How can one binder satisfy a site that mixes acidic side chains, a glycine-rich loop and exposed hydrophobic groups? Polar atoms need new partners when they give up water, while nonpolar surfaces need a close fit. Here a nanobody faces that problem on an arsenite methyltransferase from the Patescibacteria group.

Target sequence: MFGLKENDIVADLGAGTGFYSIPAGALVPRGKIYAVELQKDFLATIKSKVKEAHLGNVEVIWGNVEKIGGTKIGDSVADAVISSNILFQVEDKENFILEIKRILKPKGRVLLVDWSLSSIMGATAVIPKNKAREMFEKKGFIVEREINAGDHHYGMILIKS

Starting nanobody sequence: EVQLVESGGGLVQPGGSLRLSCAASGFMIELAPLSWVRQAPGKGLEWIGRINVTGLTAYNPSLKSLVTISRDNSKNTLYLQMNSLRAEDTATYYCAKLGDRYIPDSGGDPFVYWGQGTTVTVSS

Predicted complex (target, then binder):
Amino acid sequence: MFGLKENDIVADLGAGTGFYSIPAGALVPRGKIYAVELQKDFLATIKSKVKEAHLGNVEVIWGNVEKIGGTKIGDSVADAVISSNILFQVEDKENFILEIKRILKPKGRVLLVDWSLSSIMGATAVIPKNKAREMFEKKGFIVEREINAGDHHYGMILIKS
Amino acid sequence: EVQLVESGGGLVQPGGSLRLSCAASGFMIELAPLSWVRQAPGKGLEWIGRINVTGLTAYNPSLKSLVTISRDNSKNTLYLQMNSLRAEDTATYYCAKLGDRYIPDSGGDPFVYWGQGTTVTVSS
């Protein structure tokens, strides 16, 4: 994980079936995970995994990450945000980034992982790394470092300034 | 479980029109982006376009003038309207849904759920 402290509050935006939320819950036993997802079948899976793992610190939220306030998380609540394979899918990318900015504490961090290449959709349906960097930088984020996310993905850690 | 079932294919004359349907179950179609993809005989997969959760559409530029994607949320059904059909539009047409937020990089593609397809033949 990208340096989580045991008392961090983490928002997993577009949590899917909990690939990040479940391990993160175990890593922040005195903190909290907000697992935000719009697709109810994914939410049912996360809820089942949370019960099986006995994680009392993972809150599953039905929310829309591309609306301001749509995560149902308050202003400046989160120490960290996870954005994995969601940026390319959202239509209102500006609102998505602004919602991330809204819920993050000052100096809060974003883990961004997304598709750089798709064999079926080509380059026009993904958001290239440099474009994603520009979008976040325009909203006041600073790229701390890039991470290796494989041949078809890029990753970066951003800080809310 | 996610299931996608295409229908509405068949034989059409060149210049004709056809509307394909994709009946979805296991998820609410208004809460997930959905795509149409086609495969002509002996050829690779070709992305046609998608509809996002907001209802906005994006299309393959080479097909944009020929197709319209829509949905009916009350019927949990996705549609593909095709007009001015040509012989090269002969293909099996699939609807496809993205998988989980984590997909192993080795796969190279985010589409995980596919229907069985419906075949469109454009012939005089």
């Amino acid at each position: 994980m990208f340096g989580l402290k045991e008392n961090d509050i983490v928002a997993d935006l577009g949590a899917g079936t909990g690939f990040y939320s479940i391990p993160a819950g175990a890593l922040v036993p005195r903190g909290k995970i907000y697992a935000v997802e719009l697709q109810k079948d994914f939410l049912a899976t996360i809820k089942s995994k949370v019960k099986e793992a006995h994680l009392g610190n993972v809150e599953v939220i039905w929310g829309n990450v591309e609306k301001i306030g749509g995560t149902k998380i308050g202003d400046s609540v989160a120490d960290a945000v996870i954005s994995s394979n969601i940026l390319f899918q959202v239509e209102d990318k500006e609102n998505f980034i602004l919602e991330i900015k809204r819920i993050l504490k000052p100096k809060g961090r974003v883990l961004l992982v997304d598709w750089s290449l798709s064999s079926i959709m080509g380059a026009t349906a993904v958001i290239p790394k440099n474009k994603a960097r520009e979008m976040f930088e325009k909203k006041g984020f600073i790229v701390e470092r890039e991470i290796n996310a494989g041949d078809h993905h890029y990753g970066m850690i951003l800080i809310k300034s | 479980e996610v299931q996608l079932v295409e229908s509405g294919g068949g034989l059409v004359q060149p210049g004709g029109s056809l509307r394909l349907s994709c009946a979805a179950s296991g998820f609410m179609i208004e809460l997930a982006p959905l795509s149409w993809v086609r495969q002509a005989p002996g050829k690779g997969l070709e992305w046609i376009g998608r509809i996002n959760v907001t209802g906005l559409t994006a299309y393959n530029p080479s097909l944009k003038s020929l197709v319209t994607i829509s949905r009916d949320n009350s019927k949990n059904t996705l549609y593909l309207q095709m007009n001015s059909l040509r012989a090269e539009d002969t293909a099996t047409y699939y609807c496809a849904k993205l998988g989980d937020r984590y997909i192993p990089d080795s796969g190279g593609d985010p589409f995980v759920y596919w229907g069985q397809g419906t075949t469109v033949t454009v012939s005089s």

All structures and outcomes here are computed predictions, and real binding may differ. Residues are numbered sequentially along each chain, without an antibody numbering scheme. Each substitution is made in the working design, the best nanobody so far, which at first is the starting sequence.

## Glutamate at 101

What happens when p.Arg101Glu reverses a charge in the binder's CDR3 loop? The variant ranks far worse. Arg101 forms a salt bridge with target Glu37, lies against Gly14 and Gly16, and hydrogen-bonds to Gly14, Asn85 and Gln89. The variant has no reliable placement, but a shorter, negative side chain probably loses much of this network and repels Glu37.

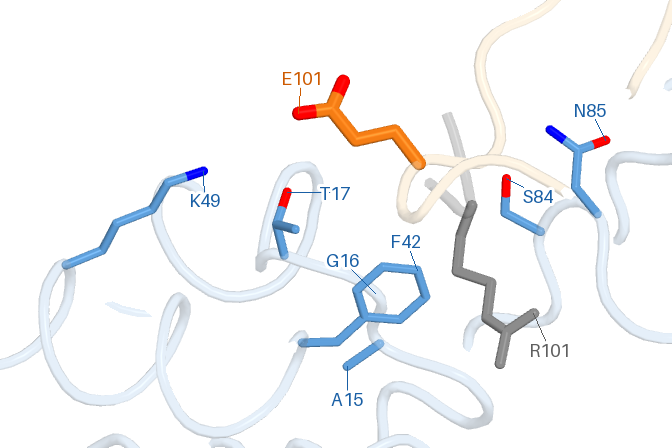
p.Arg101Glu is overlaid on the earlier pose, with the old side chain gray, the new one orange, and target residues including Gly16, Phe42 and Asn85 blue. Here and below, any dashes link polar atoms that lie close in one sampled model; the text goes by what most predictions agree on, which may be fewer bonds.

## Arginine at 105

Does the opposite reversal, p.Asp105Arg, suit another part of CDR3? It is predicted to be harmful. Asp105 sits near the like charge of target Asp151, yet hydrogen-bonds to the backbone from Asp151 to His153 and to both histidine side chains there. Arginine's position is uncertain, but losing those bonds plausibly outweighs any relief from repulsion.

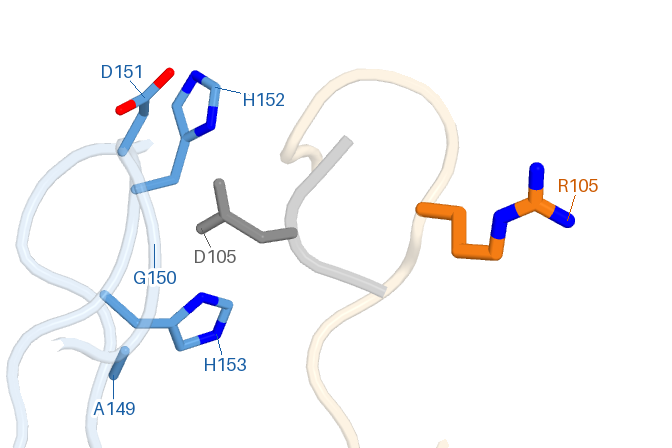
p.Asp105Arg is overlaid on the earlier pose beside target Asp151, His152 and His153.

## Methionine at 105

Would the uncharged p.Asp105Met fare differently? This variant also ranks lower than the working design, and its pose is unresolved. Methionine removes the negative charge near target Asp151, but is probably a poor replacement for aspartate's hydrogen-bond acceptors.

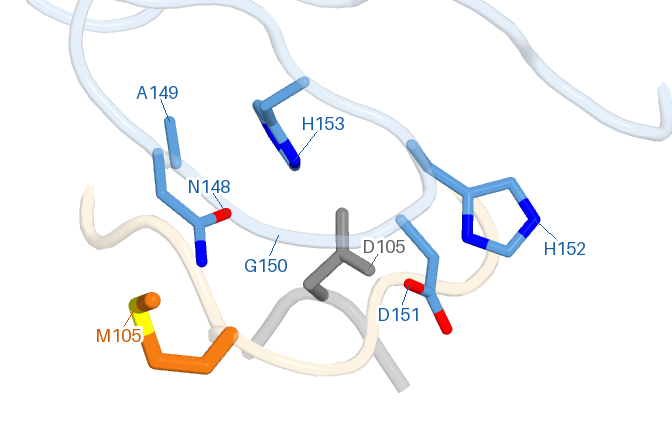
p.Asp105Met is shown with target residues Asn148 through His153.

## Threonine at 100

Can another small polar residue serve in CDR3, as in p.Asp100Thr? The substitution ranks worse. Asp100 rests against target Gly16 and Thr17, hydrogen-bonding to the latter's backbone and side chain. No dependable pose emerges for threonine, whose neutral hydroxyl may be unable to reproduce the carboxylate's bonds.

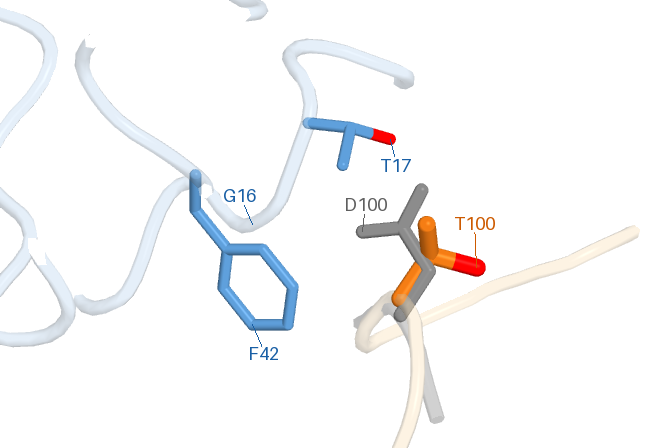
p.Asp100Thr appears beside target Gly16, Thr17 and Phe42.

## Histidine at 105

What about p.Asp105His, which offers a ring capable of hydrogen bonding? It ranks lower. Its contacts cannot be assigned with confidence, though the bulkier ring may fail to meet the target backbone around His152 as aspartate does. The working design keeps Asp105.

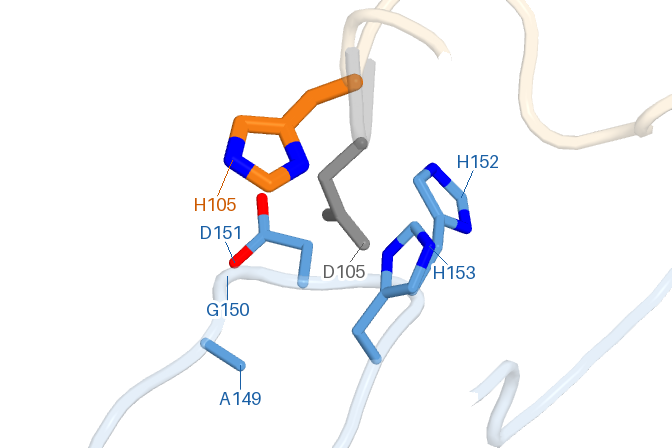
p.Asp105His is drawn with target residues Ala149 through His153.

## Glycine at 102

What follows when p.Tyr102Gly removes a CDR3 side chain? The change is predicted to be harmful. Tyr102 lies against target Phe19, whereas the variant cannot be placed reliably. Glycine gives up the aromatic surface and loosens the backbone, and either effect could contribute.

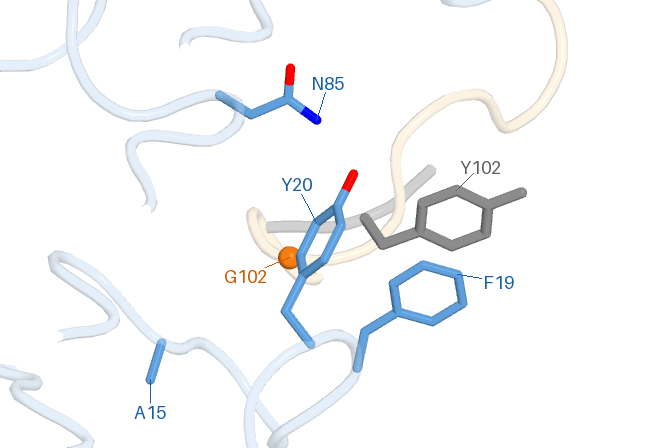
p.Tyr102Gly is shown near target Phe19, Tyr20 and Asn85.

## Tyrosine at 100

How does a larger side chain fare in p.Asp100Tyr? The variant ranks far lower, with no trustworthy pose. Compact Asp100 bonds to target Thr17 in the glycine-rich loop, where a bulky ring probably both disrupts those bonds and crowds the backbone.

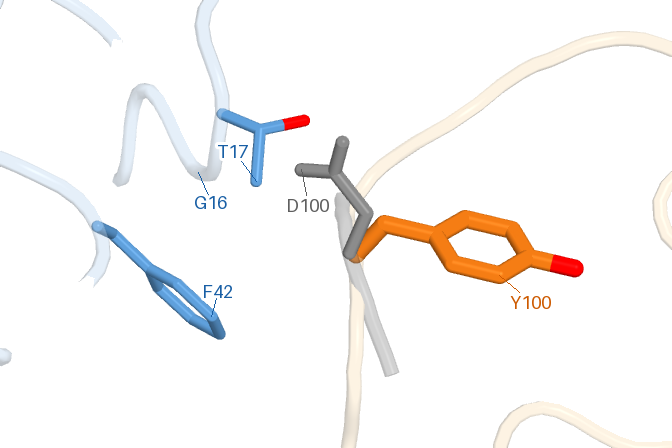
p.Asp100Tyr is drawn beside target Gly16, Thr17 and Phe42.

## Isoleucine at 102

Can an aliphatic side chain replace a ring, as in p.Tyr102Ile? The result ranks worse. Its geometry is uncertain, but branched isoleucine may cover target Phe19 less well than flat tyrosine does. Together with the glycine variant, this suggests that shape matters as well as hydrophobicity.

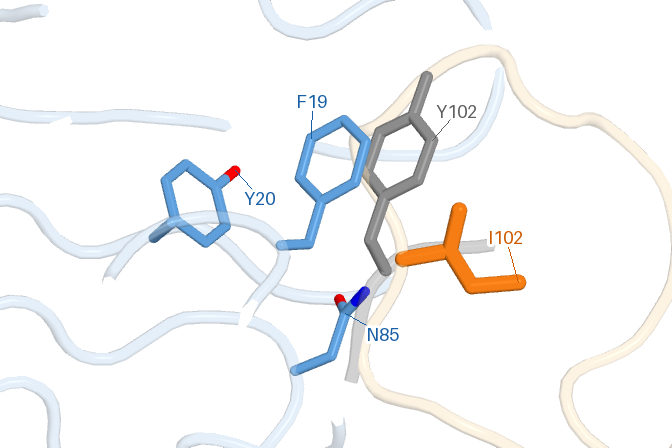
p.Tyr102Ile appears with target Phe19, Tyr20 and Asn85.

## Phenylalanine at 100

Does a ring without a hydroxyl, introduced by p.Asp100Phe, suit this position? It is predicted to be very harmful. The pose is again unresolved, and phenylalanine's side chain cannot replace the hydrogen bonds to target Thr17. Both aromatic replacements cost more than threonine, which points to size as an added problem.

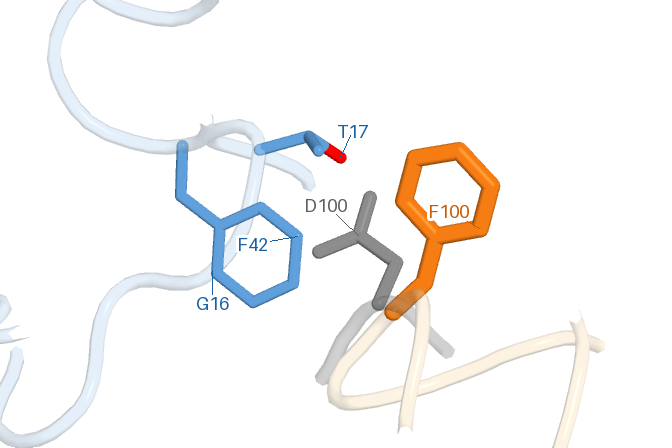
p.Asp100Phe is shown with target Gly16, Thr17 and Phe42.

## Lysine at 108

What does p.Gly108Lys do by adding a long, charged side chain to CDR3? It is predicted to be harmless, ranking about the same. Gly108 makes a backbone-to-backbone hydrogen bond with target Ser119, while lysine only grazes that region, Trp115 and His152. Binder Asp109 gains a bond to the backbone of target Ile120, and binder Pro110 meets target Phe88, perhaps compensating. The starting sequence remains the working design.

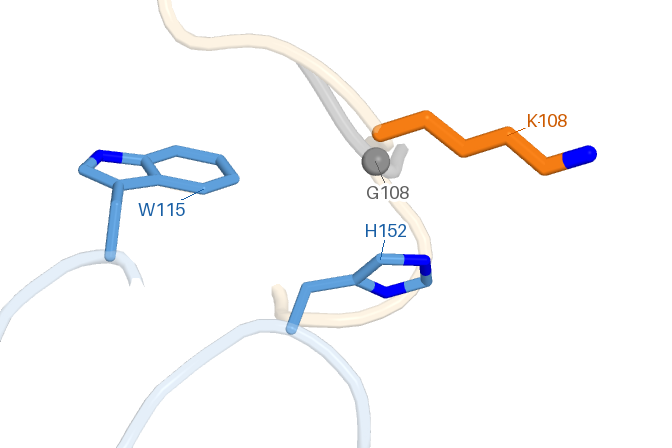
p.Gly108Lys is drawn near target Trp115 and His152.

## Asparagine at 56

How does CDR2 respond to the polar substitution p.Leu56Asn? The variant ranks better and becomes the working design. Leu56 simply rests against target Glu91, whereas asparagine keeps that contact and adds a hydrogen bond. An amide donor is likely a better neighbor for a carboxylate than a hydrocarbon is.

Elsewhere, binder Pro110 gains contact with target Phe88, while binder Arg101 loses contact with target Gly16 and the backbone of binder Asp105 loses its bond to target His152.

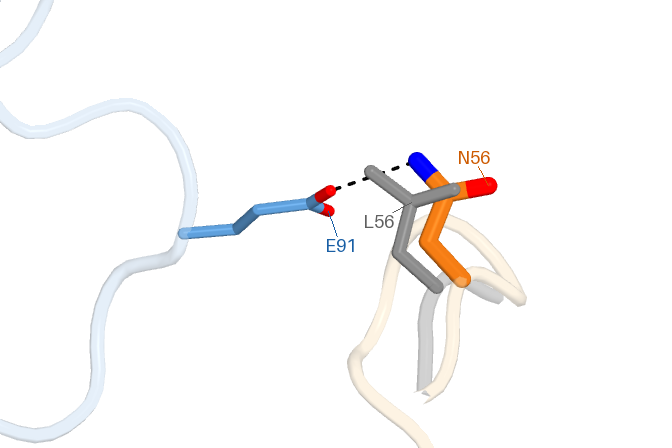
p.Leu56Asn is shown beside target Glu91.

## Glycine at 110

What comes of making CDR3 more flexible with p.Pro110Gly? The variant ranks far below the new working design. Pro110 nestles against target Phe88, Trp115 and Met121, while glycine merely brushes Trp115. Lost packing and rigidity apparently outweigh the gains, a salt bridge from binder Lys97 to target Asp41 and renewed contact between binder Arg101 and target Gly16.

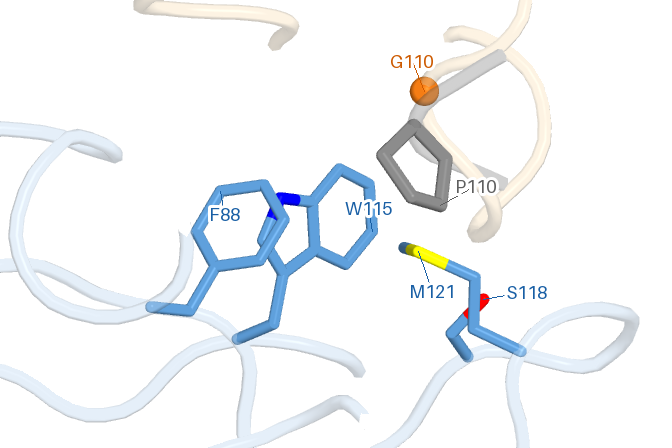
p.Pro110Gly appears among target Phe88, Trp115, Ser118 and Met121.

## Leucine at 111

What is the effect of a smaller hydrophobic residue in CDR3, through p.Phe111Leu? It is predicted to be helpful, and joins Asn56 in the working design. Both side chains contact target Ile120 and Met121, so their partners alone do not explain the gain. Leucine may let the loop settle better, since binder Arg101 regains target Gly16 and binder Asp109 adds a bond to the backbone of target Ser119.

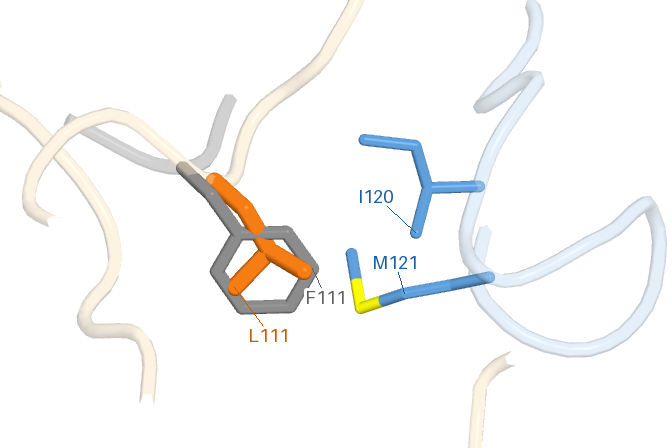
p.Phe111Leu is drawn with target Ile120 and Met121.

## Glutamine at 109

Can a longer, neutral amide replace a CDR3 carboxylate in p.Asp109Gln? This variant ranks far worse. Asp109 hydrogen-bonds to target Ser118 and to the backbone of Ser119 and Ile120. The glutamine variant has no convincing placement, suggesting that this target loop favors aspartate's short reach, its charge, or both.

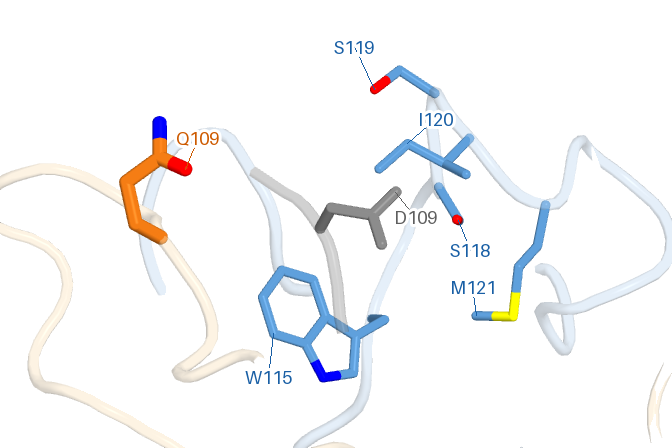
p.Asp109Gln is overlaid on the earlier pose near target Trp115 and Ser118 through Met121.

## Histidine at 31

How does a polar ring fare in CDR1 with p.Leu31His? The prediction is that it is very harmful. Leu31 touches target Leu38 and Lys40, but histidine keeps only Lys40. Binder Ala32, Val37 and Trp47 also lose their respective contacts with target Gln39, Ile120 and Met121. New contacts, from binder Pro33 to target Gln39 and from binder Val37 and Leu45 to target Ala123, suggest that the whole nanobody shifts into a poorer fit.

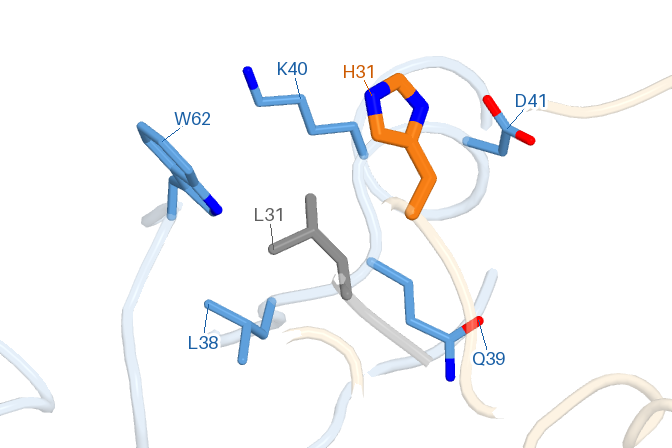
p.Leu31His is shown with target Leu38 through Asp41 and Trp62.

## What the predictions favor

The best design carries p.Leu56Asn and p.Phe111Leu. It ranks far higher than the start, and its interface is predicted with moderate confidence.

Final nanobody sequence: EVQLVESGGGLVQPGGSLRLSCAASGFMIELAPLSWVRQAPGKGLEWIGRINVTGNTAYNPSLKSLVTISRDNSKNTLYLQMNSLRAEDTATYYCAKLGDRYIPDSGGDPLVYWGQGTTVTVSS

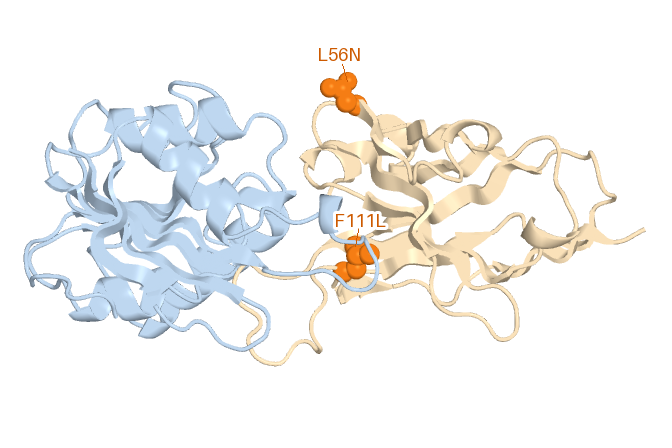
The final complex shows the target in pale blue, the binder in pale orange, and side chains that differ from the start as orange spheres.

The predictions favor a CDR3 with closely matched polar groups: Arg101 for target Glu37 and the glycine-rich loop, compact Asp100 for target Thr17, and Asp109 for target Ser118 through Ile120. Aspartate is also preferred to the alternatives tried at binder position 105, although it is absent from the final modelled interface, so its role is less certain. In CDR2, a hydrogen-bond donor at 56 suits target Glu91.

For nonpolar surfaces, they favor binder Leu31 against target Leu38, an aromatic ring at 102 against target Phe19 and Tyr20, and proline at 110 against target Phe88, Trp115 and Met121. Leucine is preferred to phenylalanine at 111, where it joins the binder's framework residues Val37, Leu45, Trp47 and Trp114 around target Ile120.

The changes predicted to cost most, and so the ones to avoid, are an acid at 101, aromatic bulk at 100, glutamine at 109, glycine at 110 and histidine at 31.